# Shaping a minibinder for an RNA polymerase subunit H/Rpb5 domain protein

Let us begin with a phenylalanine. It sits on a strand of our target, a bacterial RNA polymerase subunit H/Rpb5 C-terminal domain-containing protein, with nonpolar neighbours around it and helices carrying glutamates nearby. Facing it is a 64-residue minibinder. Every structure and binding change we discuss comes from a computer model, and none is measured.

Here is the target: MDDPHHAMWEKALENLQLMMLNRGYVFLRKKDDVYLIYGNTDNQKIIVWCYEAEKLNIDGIKEFICVLEKDRYRHGIIIYQNTMTSSTKKVLDNLYKFCIELFLLKELQYDLTKFRYFCVHEKMNPEQAKQVREKFGTSLPNMLKTDVVSRYYHFQKNDVIRIVRRNGTITYRVVK

And here is the starting binder: RRFDFERVLIAGLDPEFRRAITELARKTGKSVQAVYEEMLAIAQRAGRLTKEAIIELLKEELRR

Backbone model:
């Protein structure tokens, strides 16, 4: 007999795994049953916190910051269930030492890359980005850093993104 | 609240990887997680910590 919350978390962790692989990160290990640690070929690591409490509050964020400092992570992801307090949002908005991404449990119930209209997105390396900018100049359209695809791949401001449309046409955008 | 992490680990990967790791686990009598950790350690020592490198390692071990 499956607990619905347990099933939601298993689905979210499956989709998280897909997302991390699509970022070039592989699963390394589990810690304390609530942390998942991912790494890439450049030895960069991301720690993922499965935050099961109903509300993400300041105490929760302080706990995570302590883990980040103790284990020397600078990049974390929090999967949370429902809401966060306004004071929590303020703390996160001013936390310059760390990169902390937030994903709702419900938004991880689906694989973004399987949506009917999803187009393949690829971040260009510096040399590729230079060539694209030289070819198209200031006429490149942009996409927001807060766009759901940008969040999925963790695209950063000024990244040049190659998009393969469904008809095979290649277009480019710059993240803002 | 114990997630079946072995199911999560392989469920997010393509069928070829899932088949390869499952078959190697069966052939060696090890868990899927133990096989994965071995391939991960080899990939990390080689400086090739990628999904593609882990798949290559699984295929090489199956051929032995």
């Amino acid at each position: 007999m499956d607990d619905p919350h347990h099933a939601m978390w298993e689905k979210a962790l499956e989709n998280l795994q897909l997302m991390m692989l699509n970022r070039g990160y592989v699963f390394l290990r589990k810690k304390d049953d609530v942390y998942l640690i991912y790494g890439n070929t450049d030895n960069q690591k991301i720690i993922v916190w499965c935050y099961e409490a109903e509300k993400l509050n300041i105490d929760g964020i302080k706990e995570f910051i302590c883990v980040l400092e103790k284990d020397r992570y600078r990049h974390g992801i929090i999967i949370y269930q429902n809401t966060m307090t306004s004071s929590t949002k303020k703390v996160l908005d001013n936390l310059y030492k760390f990169c902390i991404e937030l994903f709702l449990l419900k938004e991880l119930q689906y694989d973004l890359t399987k949506f009917r209209y999803f187009c393949v997105h690829e971040k260009m390396n510096p040399e590729q980005a230079k060539q694209v900018r030289e070819k198209f100049g200031t006429s490149l359209p942009n996409m927001l850093k807060t766009d759901v695809v940008s969040r999925y791949y963790h695209f950063q401001k000024n990244d040049v993104i190659r998009i393969v449309r469904r008809n095979g046409t290649i277009t480019y955008r710059v993240v803002k | 609240r114990r997630f079946d992490f072995e199911r999560v680990l392989i469920a997010g990967l393509d069928p070829e990887f899932r088949r390869a790791i499952t078959e190697l686990a069966r052939k060696t009598g090890k868990s899927v997680q133990a096989v994965y950790e071995e391939m991960l350690a080899i990939a990390q020592r080689a400086g090739r910590l990628t999904k593609e490198a882990i798949i290559e390692l699984l295929k090489e071990e199956l051929r032995r």

That phenylalanine is the target's Phe27, and the binder meets it with Phe5, Leu9 and Tyr36. The binder's opening residues lie along the target's His6, Glu10 and Leu13, while a later binder loop hydrogen bonds to the target's Thr41. Every replacement is in the binder, and we compare each candidate with the working design, the best so far.

## Phenylalanine 3 to tyrosine, phenylalanine 5 to tryptophan

For this pair, the predicted outcome is a gain of affinity. In the opening loop, Tyr3 keeps the old contacts with the target's His6, Trp9 and Leu13, adds Glu10, and hydrogen bonds to Glu52, as its new hydroxyl allows. In the first helix, the larger ring of Trp5 extends beyond the target's Phe27 to Lys30 and Leu36. Either could be responsible, and both enter the working design.

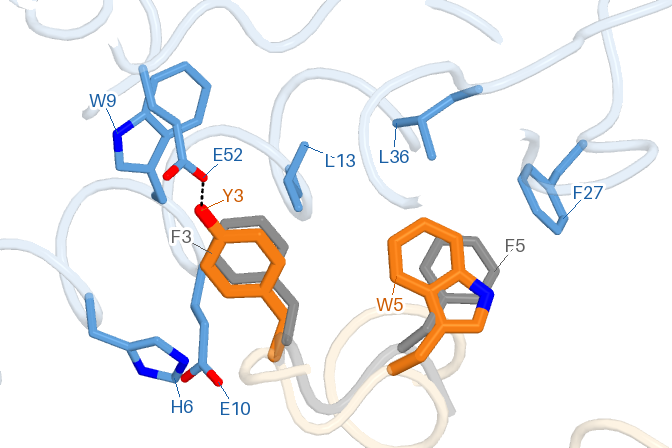
Phenylalanine 3 to tyrosine and phenylalanine 5 to tryptophan, with old side chains gray, new ones orange, and target residues including His6, Phe27 and Glu52 blue. Only one of the repeated predictions is pictured each time, with dashes for its possible hydrogen bonds; the text counts only contacts that most of the models share.

## Arginine 1 to serine, arginine 2 to lysine

Under this variant, interaction with the target is predicted to be disfavoured. Arg1 has no stable partner at this stage, and serine only grazes the target's Asp33. Arg2's backbone hydrogen bond to the target's His6 fades to a light touch with lysine. Farther off, the binder's Leu9 gains contacts while Gly47 loses its bond, so the cause is hard to place. We keep both arginines.

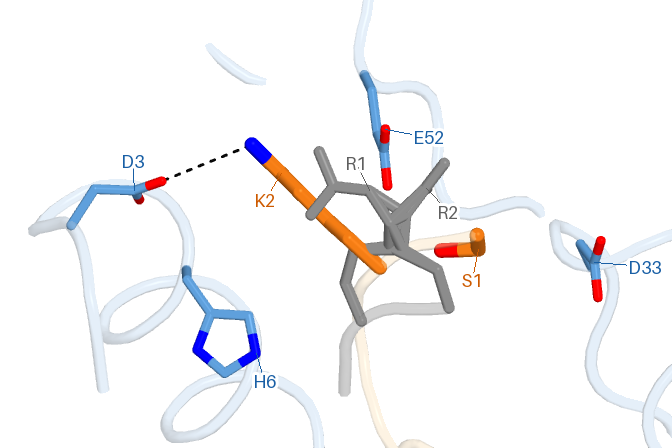
Arginine 1 to serine and arginine 2 to lysine, near the target's His6, Asp33 and Glu52.

## Tyrosine 36 to glutamine, leucine 49 to threonine

Here is the call: predicted binding is sharply down, and the model cannot place the binder reliably. Tyr36, in the third helix, normally rests against the target's Phe27 and hydrogen bonds to its backbone. Leu49, in the later loop, covers the target's Val26 and Leu28 and pairs backbones with Thr41. Smaller, polar side chains probably strip nonpolar cover from both spots. Neither is kept.

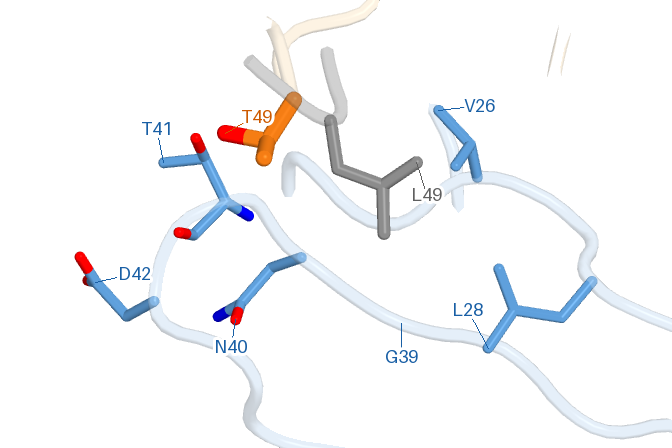
Leucine 49 to threonine, laid onto the earlier pose beside the target's Val26, Leu28 and Thr41.

## Aspartate 4 to glutamate, leucine 9 to valine

The predicted outcome for these two is a large loss of affinity. In the opening loop, Asp4's backbone bond to the target's Glu10 disappears with glutamate. In the first helix, Val9 settles against the target's Phe27, where leucine only brushes Phe27 and Gln17. The binder's Arg2 also loses its bond to His6. The opening loop may be shifting, and valine is a poorer helix former, but we cannot separate these effects. We leave both behind.

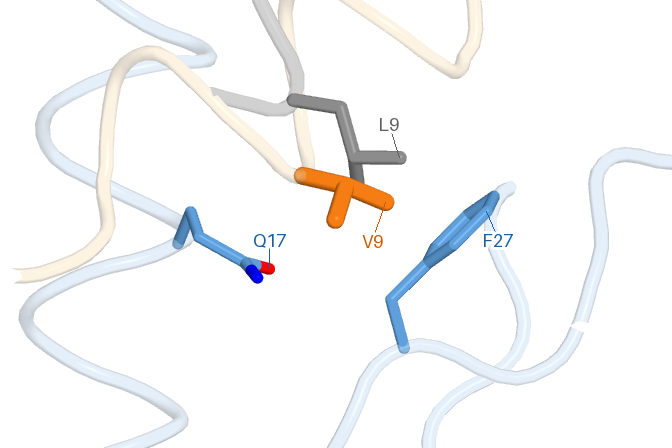
Leucine 9 to valine, with the target's Gln17 and Phe27.

## Leucine 40 to valine, threonine 50 to asparagine

With this variant, the modelled interaction is essentially unaffected. In the third helix, Val40 trades the target's Leu28 for Val26, while Asn50 loosens the loop's contact with Thr41. The binder's Tyr36 leaves Phe27 and bonds to the target's Gln17, Arg7 gains a salt bridge to Glu14, and Gly47 loses its bond. Gains and losses seem to cancel, and the working design stands.

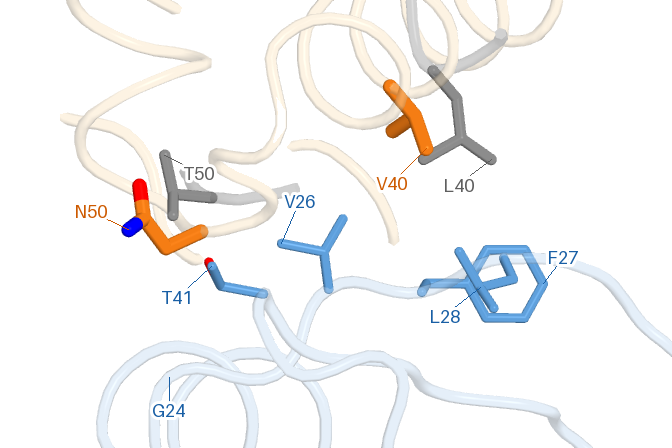
Leucine 40 to valine and threonine 50 to asparagine, by the target's Val26, Leu28 and Thr41.

## Leucine 9 to phenylalanine

The call on this replacement is that predicted binding is up. Where leucine makes only glancing contact, Phe9 lies against both Gln17 and Phe27 of the target, and its backbone hydrogen bonds to Gln17. The broad ring appears to fill space that leucine leaves open, outweighing the loss of Asp4's bond to the target's Glu10.

Phe9 joins the working design. In this new model, the binder's Arg1 and Arg2 form salt bridges with the target's Asp33 and Glu52, respectively.

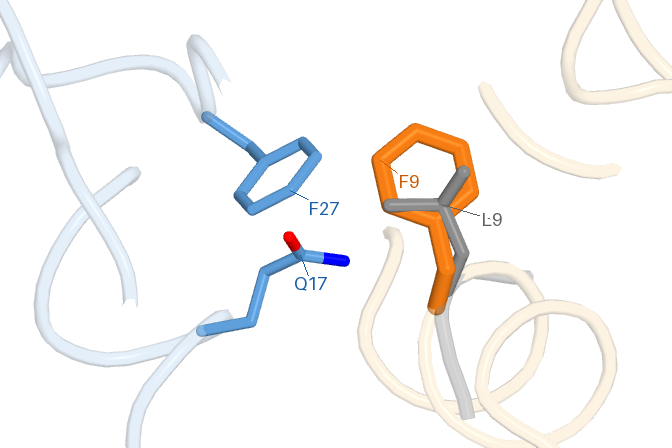
Leucine 9 to phenylalanine, with the target's Gln17 and Phe27.

## Phenylalanine 9 to glutamine, glycine 47 to leucine

For this candidate, we predict a large loss of affinity, and no dependable bound structure emerges. Glutamine removes the ring that meets the target's Gln17 and Phe27. Leucine adds bulk to the loop where Gly47's backbone bonds to the target's Thr41. Either could do the damage, and we take neither.

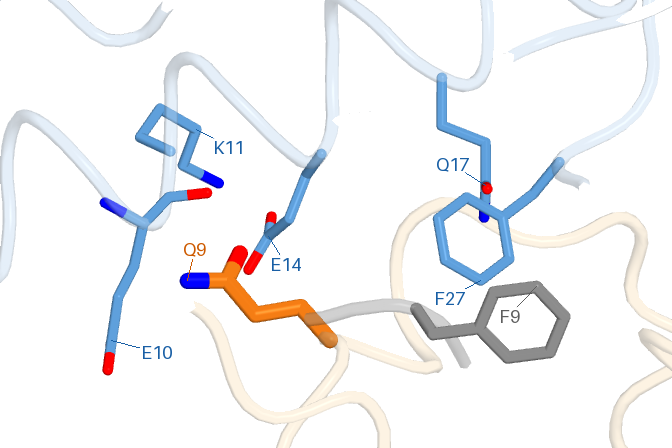
Phenylalanine 9 to glutamine, laid onto the earlier pose near the target's Glu14, Gln17 and Phe27.

## Arginine 1 to tyrosine, tryptophan 5 to alanine

Under this pair, interaction is expected to be strongly disfavoured. Tyr1 gives up the salt bridge to the target's Asp33 and finds His6, Trp9 and Glu52 instead. Ala5 holds none of tryptophan's contacts with the target's Phe27, Lys30 and Leu36, and the binder's Phe9 loses its bond to Gln17. Tyrosine's new contacts evidently do not compensate, so the pair is dropped.

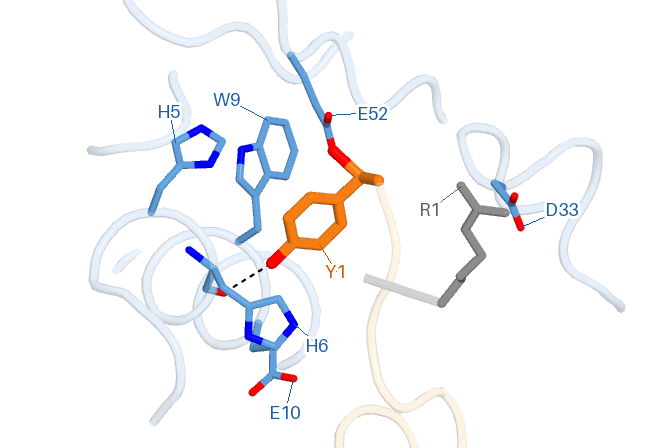
Arginine 1 to tyrosine, with the old binder laid onto the new pose by the target's His6, Trp9, Asp33 and Glu52.

## Tryptophan 5 to valine

Here the call is that computed binding is far down. Val5 still reaches the target's Lys30 but loses Phe27 and Leu36, and the binder's Arg2 loses its salt bridge to Glu52. Because this replacement comes alone, we can infer that being nonpolar is not enough here: the side chain seems to need breadth, which alanine also lacks. Trp5 stays.

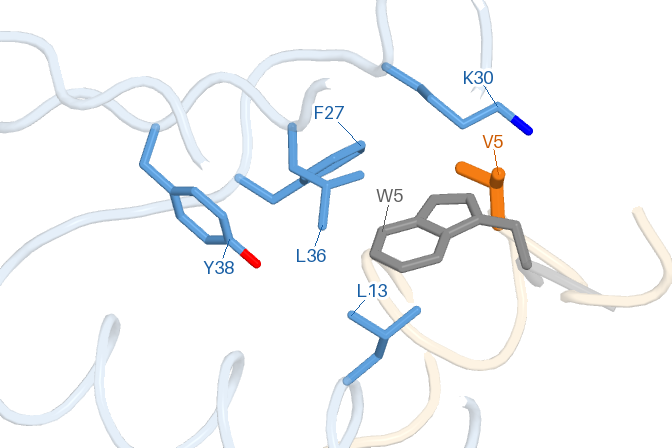
Tryptophan 5 to valine, facing the target's Phe27, Lys30 and Leu36.

## Glycine 47 to tyrosine

The predicted outcome is a steep loss of affinity, with the binder's position left uncertain. Gly47 meets the target's Thr41 through its backbone. Glycine takes little room and adopts backbone angles that other residues resist, so a bulky side chain may crowd or distort this loop. That would fit the earlier leucine too. We keep glycine.

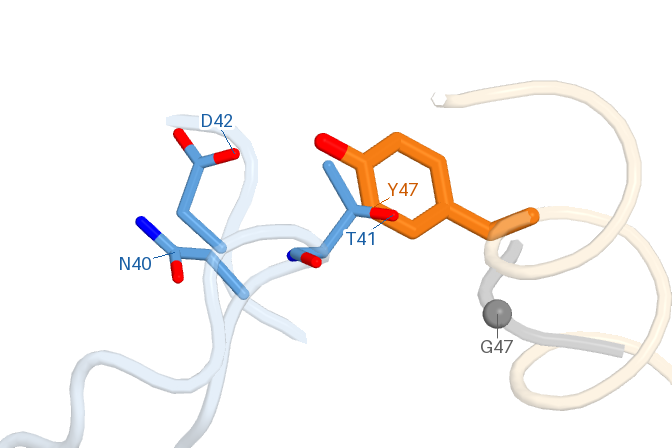
Glycine 47 to tyrosine, laid onto the earlier pose beside the target's Asn40, Thr41 and Asp42.

## Arginine 2 to lysine, threonine 28 to glutamine

Under these replacements, the predicted interaction is about the same. Lys2 gives up the salt bridge to the target's Glu52 and only skims His6, while the binder's Asp4 regains its bond to Glu10. Position 28, in the second helix, has no lasting target contact with either residue. The bridge therefore looks dispensable in this setting, though the working design does not change.

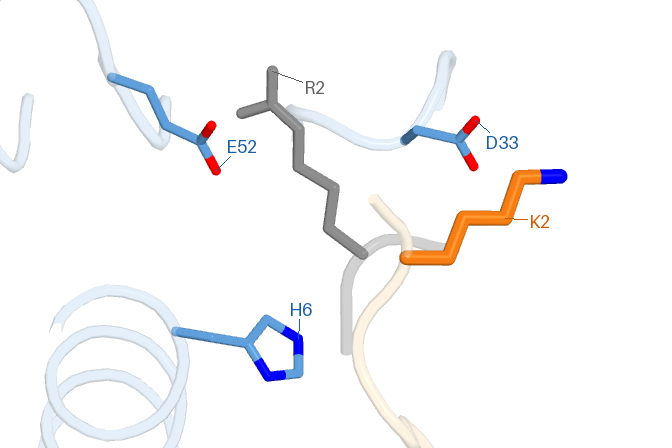
Arginine 2 to lysine, near the target's His6, Asp33 and Glu52.

## Arginine 2 to phenylalanine, leucine 40 to serine

Our call for this pair is that predicted binding falls a long way. Phe2 exchanges the salt bridge to the target's Glu52 for contact with Cys50. Ser40 scarcely reaches the target's Leu28, although the binder's Leu49 picks it up, and Leu49 and Thr50 both lose their packing against Thr41. Lost charge at position 2 or lost nonpolar bulk at position 40 could explain it. Both are set aside.

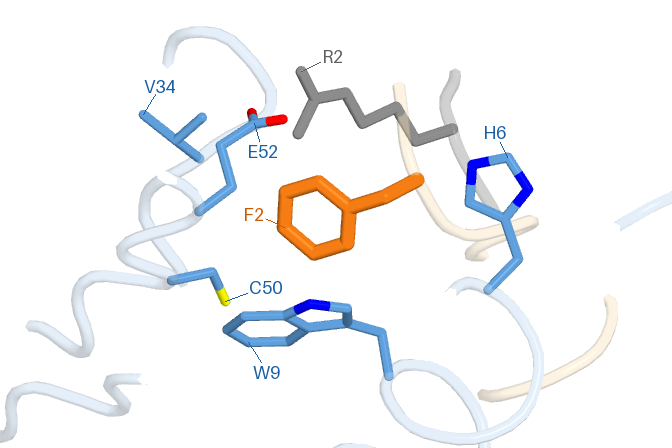
Arginine 2 to phenylalanine, near the target's Trp9, Cys50 and Glu52.

## Glycine 12 to threonine, arginine 48 to threonine

The expected outcome is a large loss of affinity, without a trustworthy placement of the binder. Gly12, in the first helix, lies close to the target's Glu14, Gln17, Leu18 and Leu21, where a branched side chain may not fit. Arg48, in the later loop, only brushes the target's Thr41. Crowding is plausible but untested on its own, and neither replacement goes forward.

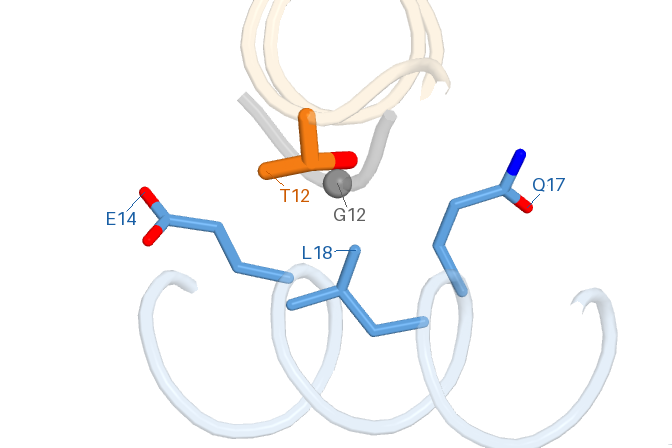
Glycine 12 to threonine, opposite the target's Glu14, Gln17 and Leu18.

## Arginine 2 to leucine, valine 8 to glutamate

With this candidate, the computed interaction is heavily disfavoured, and the model settles on no convincing complex. Leucine cannot form Arg2's salt bridge to the target's Glu52. Val8, in the first helix, sits against the target's Glu10, Leu13 and Glu14, so glutamate would put a negative charge among acids and beside a nonpolar side chain. Repulsion is a reasonable guess, though two things change at once. We discard both.

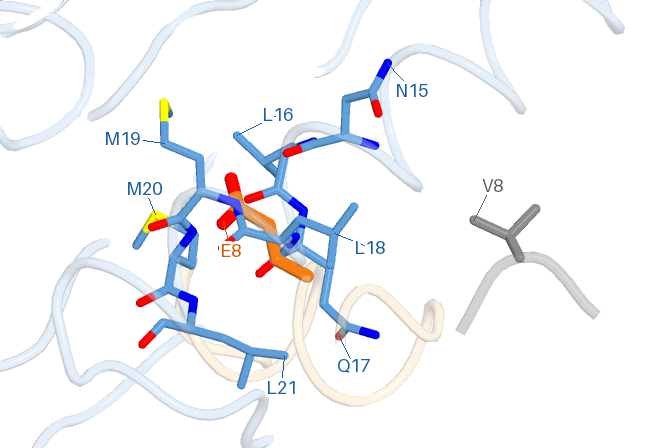
Valine 8 to glutamate, laid onto the earlier pose with the target's Gln17, Leu18 and Leu21 among the residues drawn.

## Leucine 13 to phenylalanine, arginine 48 to serine

Here is the call: modelled binding is well down. Just past the first helix, the binder's Phe13 makes fuller contact than leucine with the target's Gln17 and Leu21, while Ser48, like arginine, only grazes Thr41. Yet the binder's Val8, Phe9 and Thr50 each lose contact with a partner. The ring may displace its neighbours, or Arg48 may matter in a way the contacts do not show. Neither is adopted.

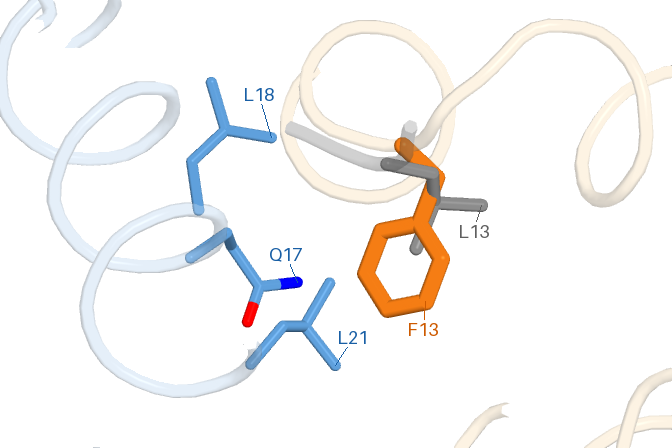
Leucine 13 to phenylalanine, against the target's Gln17, Leu18 and Leu21.

## Arginine 1 to lysine

The predicted outcome is no real change in affinity. Lysine keeps the positive charge at the tip of the chain, but the salt bridge to the target's Asp33 weakens to a passing touch. That bridge apparently contributes little, and Arg1 remains.

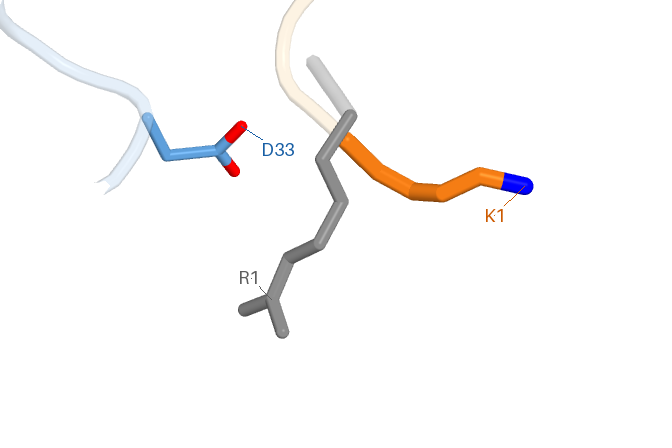
Arginine 1 to lysine, beside the target's Asp33.

## What this target wants from a binder

The best design carries phenylalanine 3 to tyrosine, phenylalanine 5 to tryptophan and leucine 9 to phenylalanine. It is predicted to bind far better than the start, with a confidently modelled interface.

Here is its sequence: RRYDWERVFIAGLDPEFRRAITELARKTGKSVQAVYEEMLAIAQRAGRLTKEAIIELLKEELRR

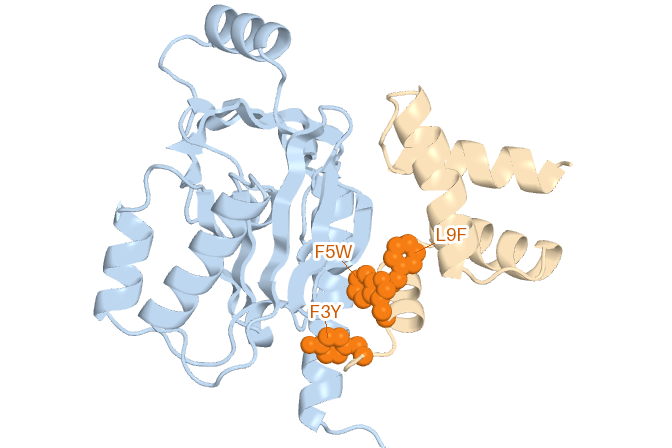
The final complex, with the target pale blue, the binder pale orange, and side chains that differ from the start as orange spheres.

The predictions favour broad aromatic side chains around the target's Phe27, with the clearest evidence for the binder's Trp5 and Phe9. They also favour glycine at binder position 47, in the loop that bonds to the target's Thr41.

On the weaker evidence of paired replacements, they favour Tyr3 along the target's helix, a small nonpolar Val8 against its Leu13, and room at Gly12. Tyr36, Leu49 and a nonpolar residue at position 40 cover the target's strand from Val26 to Leu28, and Arg48 is best left alone. Positive charges at binder positions 1 and 2 suit the nearby acids, although their particular salt bridges look optional.

The predictions argue against shrinking Trp5 or adding bulk at Gly47. More tentatively, they discourage polar replacements at the nonpolar contacts and a negative charge between the target's Glu10 and Glu14.